# Reading the interface between a minibinder and a Kyrpidia DUF910 protein

A leucine sits on the surface of a target helix, with hydrophobic neighbours beside it and acidic side chains close by. It marks the site on the DUF910 domain-containing protein from Kyrpidia that faces this 78-residue minibinder. Every structure and change in binding here is computed, not measured.

Target sequence: MPGINGTETPGSPPGWTLADVKSLLRRFGIIVYIGSPLDDLLMMELELEDLWGEHLIDRETYLLAKAAIAKRRREIERQS

Starting binder: MRELYKKIDSFSAEELIKEIKELVKNPPESLDPDLFEAIKIMLKRVEKVPPSEGEVELLRKLLKRLVKLKIEEEERNQ

That leucine is the target's Leu42, which forms a hydrophobic patch with Met43 and Leu46. The binder meets it with Leu35 from helix 3 and Leu58, Lys61, Leu62 and Arg65 from helix 4. Each trial mutates the parent, the best design so far, and its mutations carry forward only if predicted binding improves.

## Ala38 to Met

Is the Ala38 to Met variant predicted to bind the target less well than the parent? No, just as well.

Binder Ala38, on helix 3, has no steady target contact. Methionine reaches the target's Leu38, Leu42 and Arg73, and binder Asp34 gains a salt bridge to that arginine. The added contacts bring no clear benefit, so alanine stays.

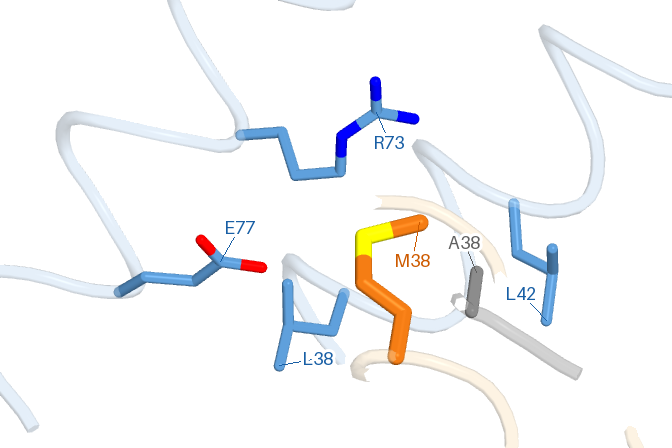
Ala38 to Met near target Leu38, Leu42 and Arg73, with the old side chain gray, the new one orange and target residues blue. Each close-up shows one of several predicted models, with close polar atoms joined by dashes; the text counts only contacts that most of the models share.

## Leu58 to Ile

Suppose Leu58 to Ile is present: does the design become a poorer binder? No, it is predicted to be about as good as before.

Binder Leu58 rests against the target's Asp39, Leu42 and Met43. Isoleucine keeps these partners and adds target Ile34. A hydrocarbon of the same size apparently does the same job, and the parent keeps leucine.

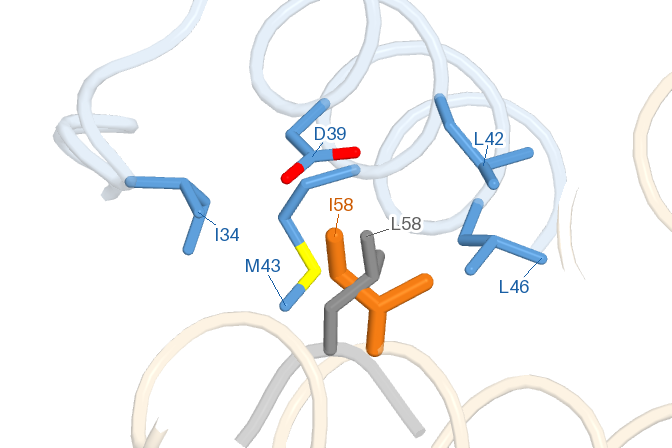
Leu58 to Ile among target Ile34, Asp39, Leu42 and Met43.

## Met42 to Phe

Would Met42 to Phe strengthen the binder's grip on the target? Yes, predicted binding strengthens greatly.

On helix 3, binder Met42 only grazes the target's Leu42, whereas phenylalanine packs against it. A broad, rigid ring probably covers this exposed leucine better than a flexible chain does. The Phe42 variant becomes the parent.

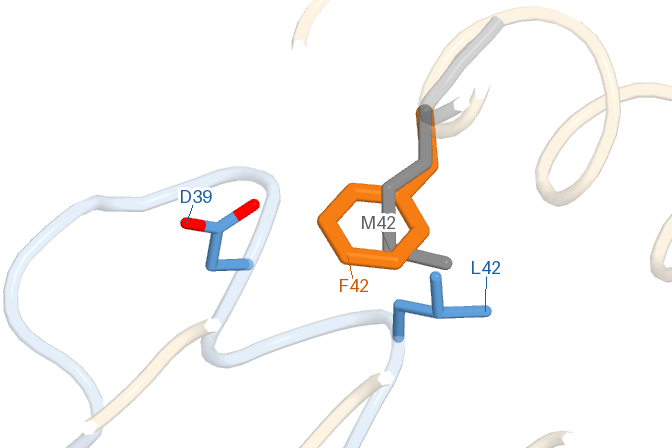
Met42 to Phe beside target Asp39 and Leu42.

## Phe42 to Val and Arg45 to Lys

If the parent acquires Phe42 to Val and Arg45 to Lys, which way does binding move? Downward, according to the prediction.

Valine only brushes the target's Asp39 and Leu42, while lysine, also on helix 3, preserves arginine's salt bridge to that aspartate. Losing the ring's packing is the likelier cause, although this trial does not separate the mutations.

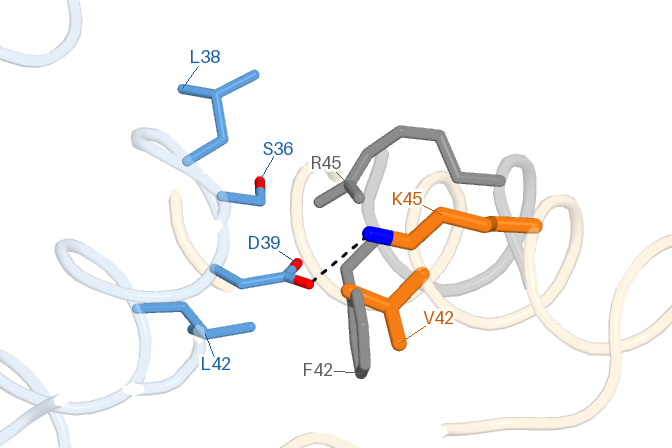
Phe42 to Val and Arg45 to Lys near target Ser36, Asp39 and Leu42.

## Glu57 to Phe

Which direction does predicted affinity move with Glu57 to Phe? Downward.

Binder Glu57, on helix 4, lies just within reach of the target's Met43. Phenylalanine settles against that methionine, but binder Lys61 stops packing against target Glu47. The ring may disturb its neighbour enough to cancel its own gain.

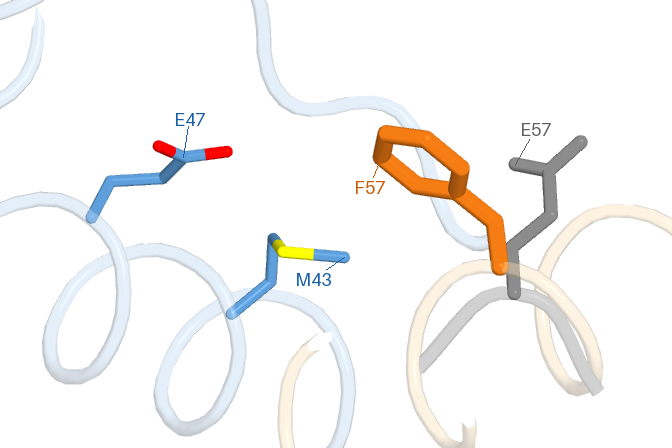
Glu57 to Phe beside target Met43 and Glu47.

## Leu58 to Glu

Does the Leu58 to Glu variant bind less well than the parent? Yes, far less well in the prediction.

Leucine nestles among the target's Asp39, Leu42 and Met43, but with glutamate no reliable bound arrangement emerges. Burying a negative charge against hydrophobic side chains, next to an aspartate, is probably too costly.

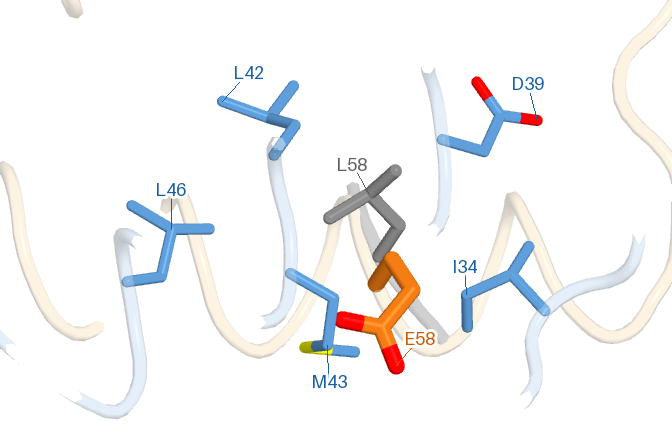
Leu58 to Glu, laid onto the parent's pose, with target Asp39, Leu42 and Met43.

## Leu58 to Asp

Suppose the mutation is Leu58 to Asp: is this a poorer binder? Yes, it is predicted to be a far poorer one.

The binder again cannot be placed with confidence, so there are no new contacts to read. Aspartate likely has the same charge problem as glutamate, with even less hydrocarbon to replace leucine's packing.

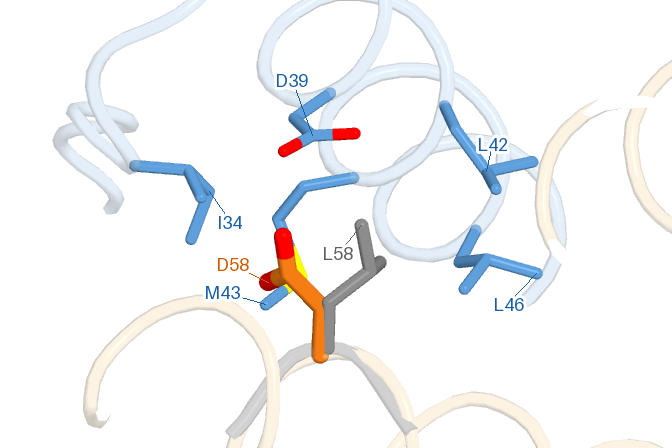
Leu58 to Asp, overlaid on the parent's pose, with target Asp39, Leu42 and Met43.

## Arg45 to Phe and Lys61 to Ile

Would Arg45 to Phe with Lys61 to Ile tighten the grip? No, the modelled grip weakens sharply.

In the parent, binder Arg45 pairs with target Asp39. Binder Lys61 lays its hydrocarbon stem along the target's Met43 and Leu46 and offers its charged tip to Glu47 and Asp50. The variant has no dependable pose. Removing positive charges that face an acidic surface is a plausible cause, but neither mutation can be blamed alone.

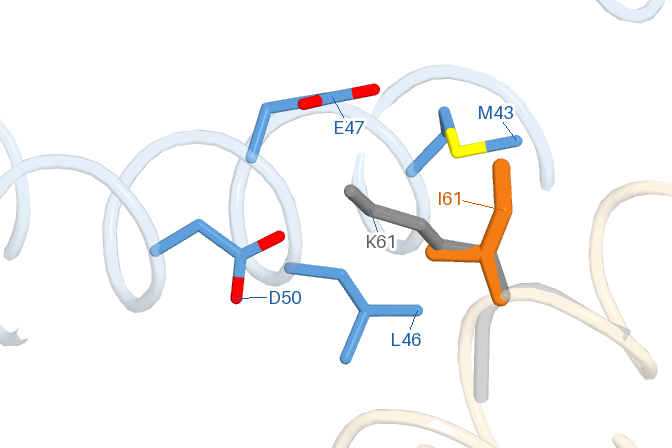
Lys61 to Ile, laid onto the parent's pose, with target Met43, Leu46, Glu47 and Asp50.

## Ala38 to Phe and Arg45 to His

If the parent takes on Ala38 to Phe and Arg45 to His, where does binding go? Steeply downward, the prediction says.

Alanine only skims the target's Leu42 and Arg73, while phenylalanine presses on both and on the target's Leu38, Leu41, Glu45 and Ile69. Histidine loses arginine's salt bridge to target Asp39. Crowding by the new ring may contribute, but its effect cannot be separated from that of histidine.

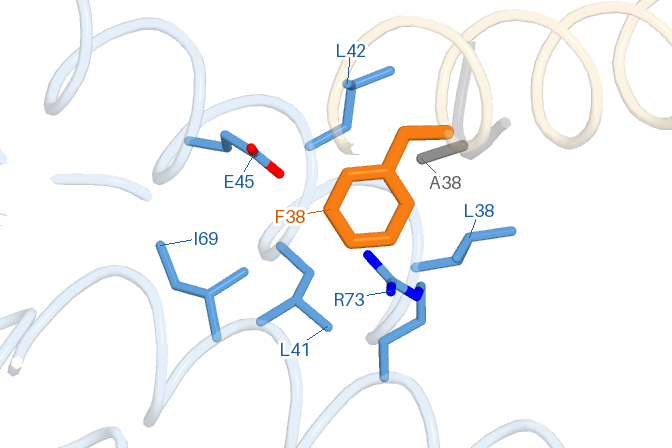
Ala38 to Phe among target Leu38, Leu41, Leu42, Glu45, Ile69 and Arg73.

## Glu55 to Arg and Leu58 to Tyr

Which way does computed affinity move with Glu55 to Arg and Leu58 to Tyr? Downward, by a large margin.

On helix 4, arginine turns a like-charge encounter with target Asp39 into a salt bridge. Tyrosine touches the target's Ile34 and Met43 but gives up leucine's hold on Asp39 and Leu42, and binder Lys61 loses target Met43. A poorly fitting tyrosine may outweigh the improved charge pairing, though neither mutation is tested alone.

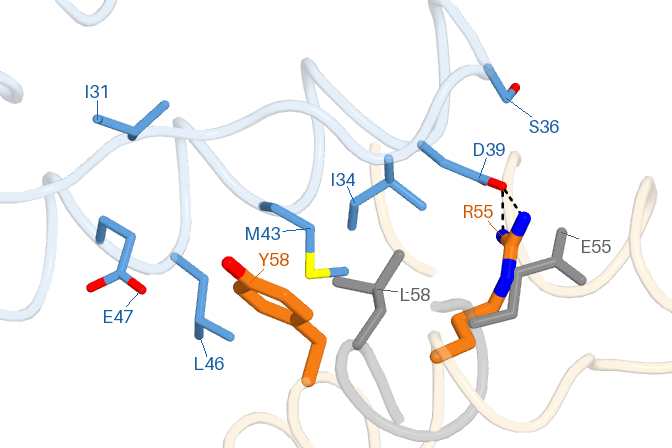
Glu55 to Arg and Leu58 to Tyr near target Ile34, Asp39 and Met43.

## Phe42 to Leu

Is the Phe42 to Leu variant expected to bind less well than the parent? Yes, less well.

Where the binder's ring packs against target Leu42, the new leucine makes only glancing contact with the target's Asp39 and Leu42. Being hydrophobic seems insufficient here, and the ring's reach and flat face probably matter too.

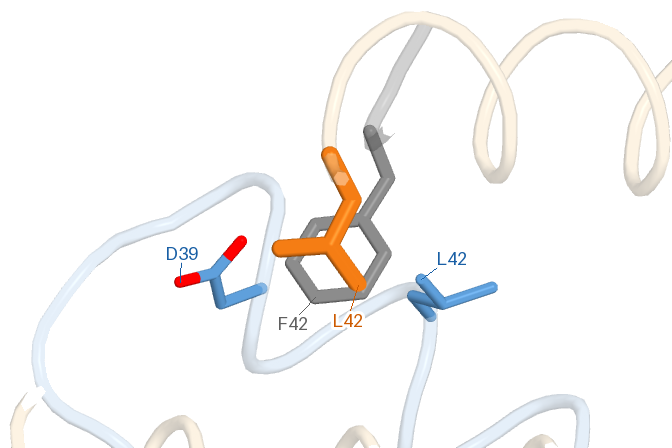
Phe42 to Leu beside target Asp39 and Leu42.

## Arg45 to Lys and Glu55 to Gln

Suppose Arg45 to Lys and Glu55 to Gln are both present: does the binder become poorer? No, it is predicted to be a better one.

Lysine keeps the salt bridge to target Asp39 and adds a hydrogen bond to target Ser36. Glutamine replaces a negative charge near that aspartate with a hydrogen bond to it. Relief of repulsion is a reasonable explanation, but the gain belongs to the pair. Both mutations join Phe42 in the new parent.

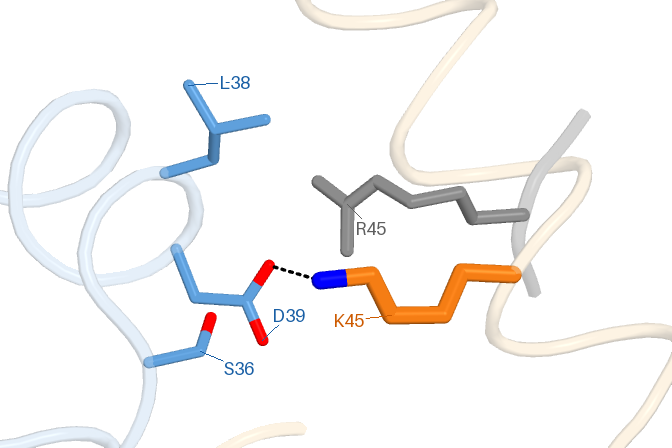
Arg45 to Lys near target Ser36, Leu38 and Asp39.

## Leu58 to Phe and Lys61 to Glu

Would Leu58 to Phe with Lys61 to Glu strengthen binding? No, the predicted grip is much weaker.

Both original side chains lie on the hydrophobic patch, and the variant yields no trustworthy pose. Phenylalanine may be too bulky for leucine's place, and glutamate would face the target's Glu47 and Asp50 with a repelling charge. Either or both could be responsible.

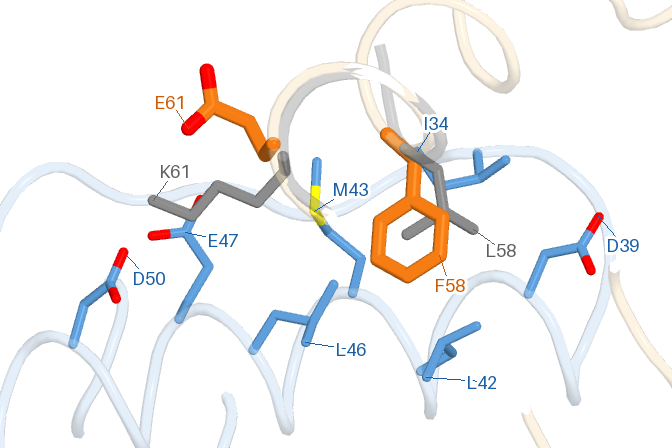
Leu58 to Phe and Lys61 to Glu, overlaid on the parent's pose, with target Leu42, Met43, Glu47 and Asp50.

## Leu58 to Lys

If the parent acquires Leu58 to Lys, which direction does binding take? It is predicted to fall a long way.

Leucine's packing gives way to a complex too uncertain to interpret. Although target Asp39 is nearby, a positive charge fares badly just as the negative ones do, suggesting that this position needs a nonpolar side chain.

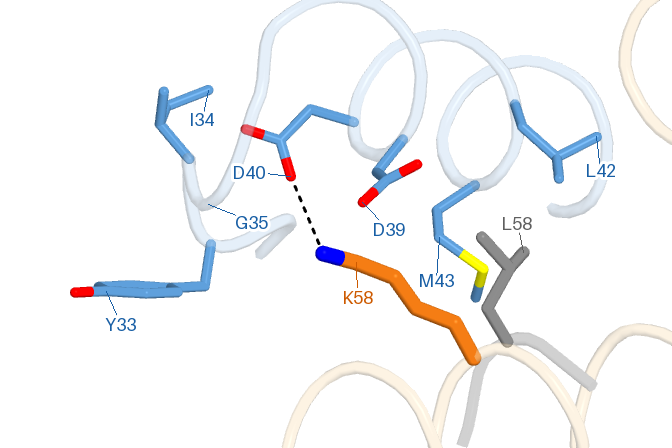
Leu58 to Lys with target Ile34, Asp39, Asp40, Leu42 and Met43.

## Lys45 to Glu and Arg65 to Gln

Where does predicted affinity move with Lys45 to Glu and Arg65 to Gln? Hardly anywhere; it stays about level.

Glutamate loses lysine's links to the target's Ser36 and Asp39. Glutamine still lies against target Leu46 and replaces arginine's salt bridge to target Asp50 with a hydrogen bond. Binder Lys68 gains a salt bridge to that same aspartate, perhaps compensating. Neither original salt bridge appears indispensable, and the parent is unchanged.

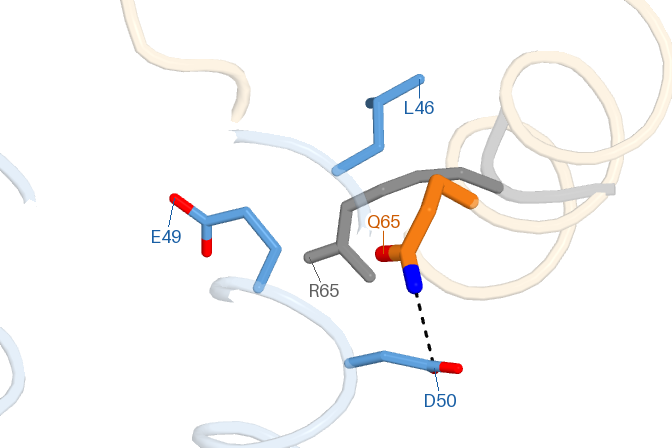
Arg65 to Gln near target Leu46, Glu49 and Asp50.

## Phe42 to Ala and Gln55 to Val

Does a variant with Phe42 to Ala and Gln55 to Val bind less well than the parent? Yes, its predicted binding is weaker.

Alanine scarcely reaches target Leu42, which the ring covers in the parent, and valine cannot make glutamine's hydrogen bond to target Asp39. Both losses may count, and the result agrees with the other replacements of binder Phe42.

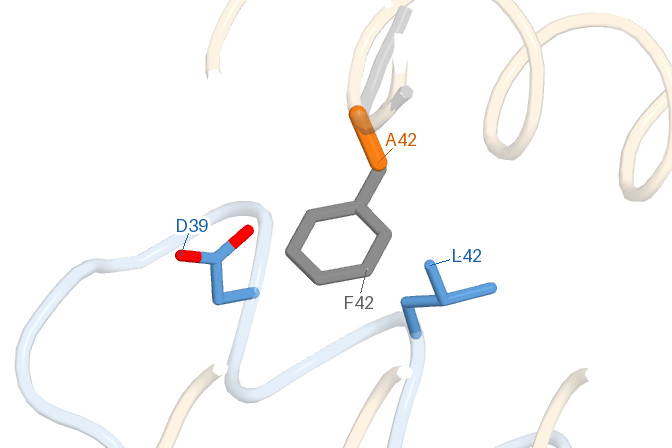
Phe42 to Ala beside target Asp39 and Leu42.

## Ala38 to Asp and Leu58 to Tyr

Suppose the binder carries Ala38 to Asp and Leu58 to Tyr: is it poorer? Yes, far poorer by prediction.

Aspartate goes beyond alanine's light touch to form a salt bridge with target Arg73, but it also approaches the target's acidic Glu45 and Glu77. Tyrosine contacts the target's Leu42, Met43 and Leu46 while losing Asp39. Repulsion and excess bulk are both plausible causes, and this trial cannot distinguish them.

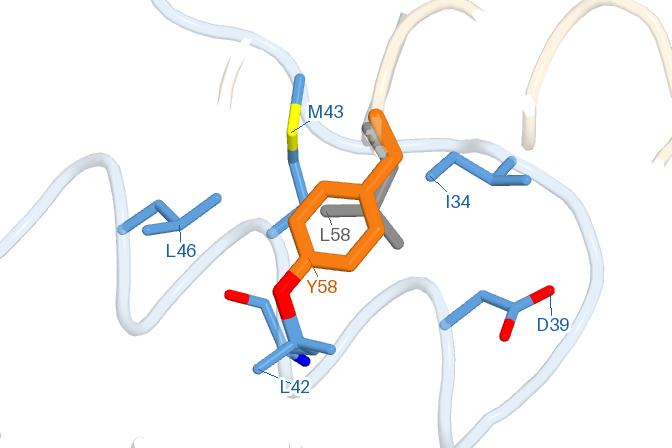
Leu58 to Tyr among target Asp39, Leu42, Met43 and Leu46.

## Glu57 to Arg

Would Glu57 to Arg strengthen the hold on the target? No, modelled binding stays roughly where it is.

In this parent, glutamate leans on target Met43. Arginine exchanges that contact for a hydrogen bond to the backbone of target Tyr33. The position seems to accept a flexible side chain of either charge, and glutamate stays.

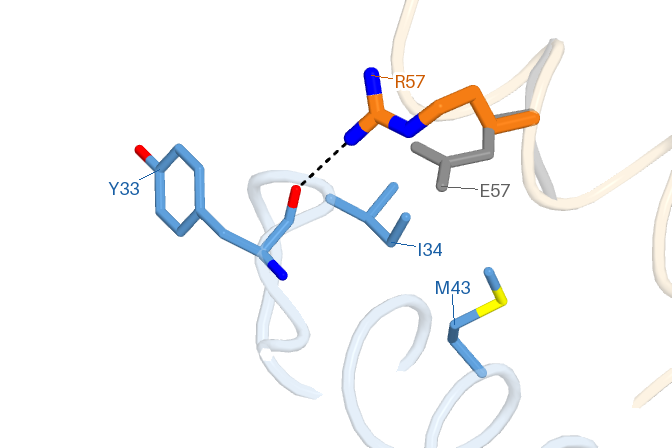
Glu57 to Arg near target Tyr33, Ile34 and Met43.

## Ala38 to Leu

Which direction does computed affinity move with Ala38 to Leu? Downward.

Leucine extends alanine's faint contact into packing against the target's Leu38, Leu41, Leu42 and Arg73. Binder Asp34 gains a salt bridge to target Arg73, while binder Arg65 loses its own to target Asp50. Since flexible methionine is tolerated, branched leucine may fit more awkwardly, but the contacts do not settle the cause.

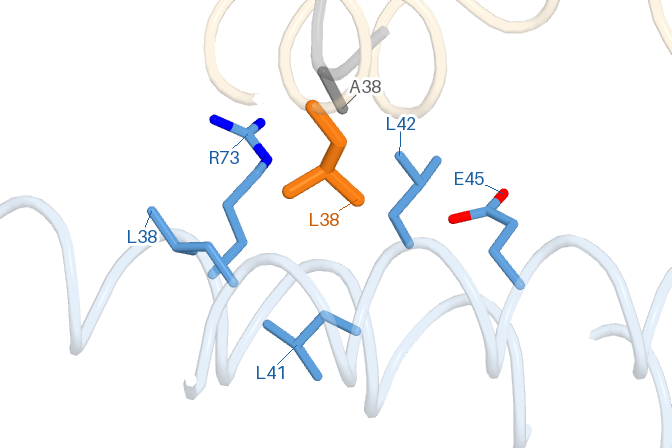
Ala38 to Leu among target Leu38, Leu41, Leu42 and Arg73.

## Met42 to Phe, Arg45 to Lys and Glu55 to Gln together

The best design overall carries these three mutations. It is predicted to bind far better than the start, and its interface is modelled with confidence.

Final binder: MRELYKKIDSFSAEELIKEIKELVKNPPESLDPDLFEAIKIFLKKVEKVPPSEGQVELLRKLLKRLVKLKIEEEERNQ

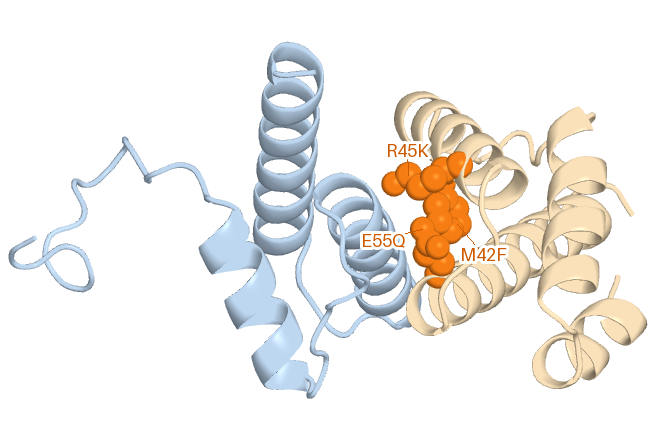
The whole final complex, with the target pale blue, the binder pale orange and side chains that differ from the start as orange spheres.

## What this target wants from a binder

The predictions favor well-fitted hydrophobic cover for the target's Leu42, Met43 and Leu46. Binder position 42 does best with phenylalanine, ahead of methionine or leucine. Position 58 suits leucine or isoleucine, with binder Leu62, never varied, covering target Leu46 alongside it.

Around this core, the predictions favor polar partners for the target's acids. Binder Lys61 supplies both packing and salt bridges, although it is only ever replaced together with another residue. Binder Lys45 and Gln55 are favored as a pair near target Asp39, while positions 45 and 65 tolerate a joint loss of positive charge.

Above all, the predictions argue against charge at binder position 58, and every paired mutation with an aromatic ring there also fares badly. They disfavor phenylalanine at binder position 57 and leucine at 38, where alanine suffices. On this surface, touching more of the target does not by itself improve predicted binding.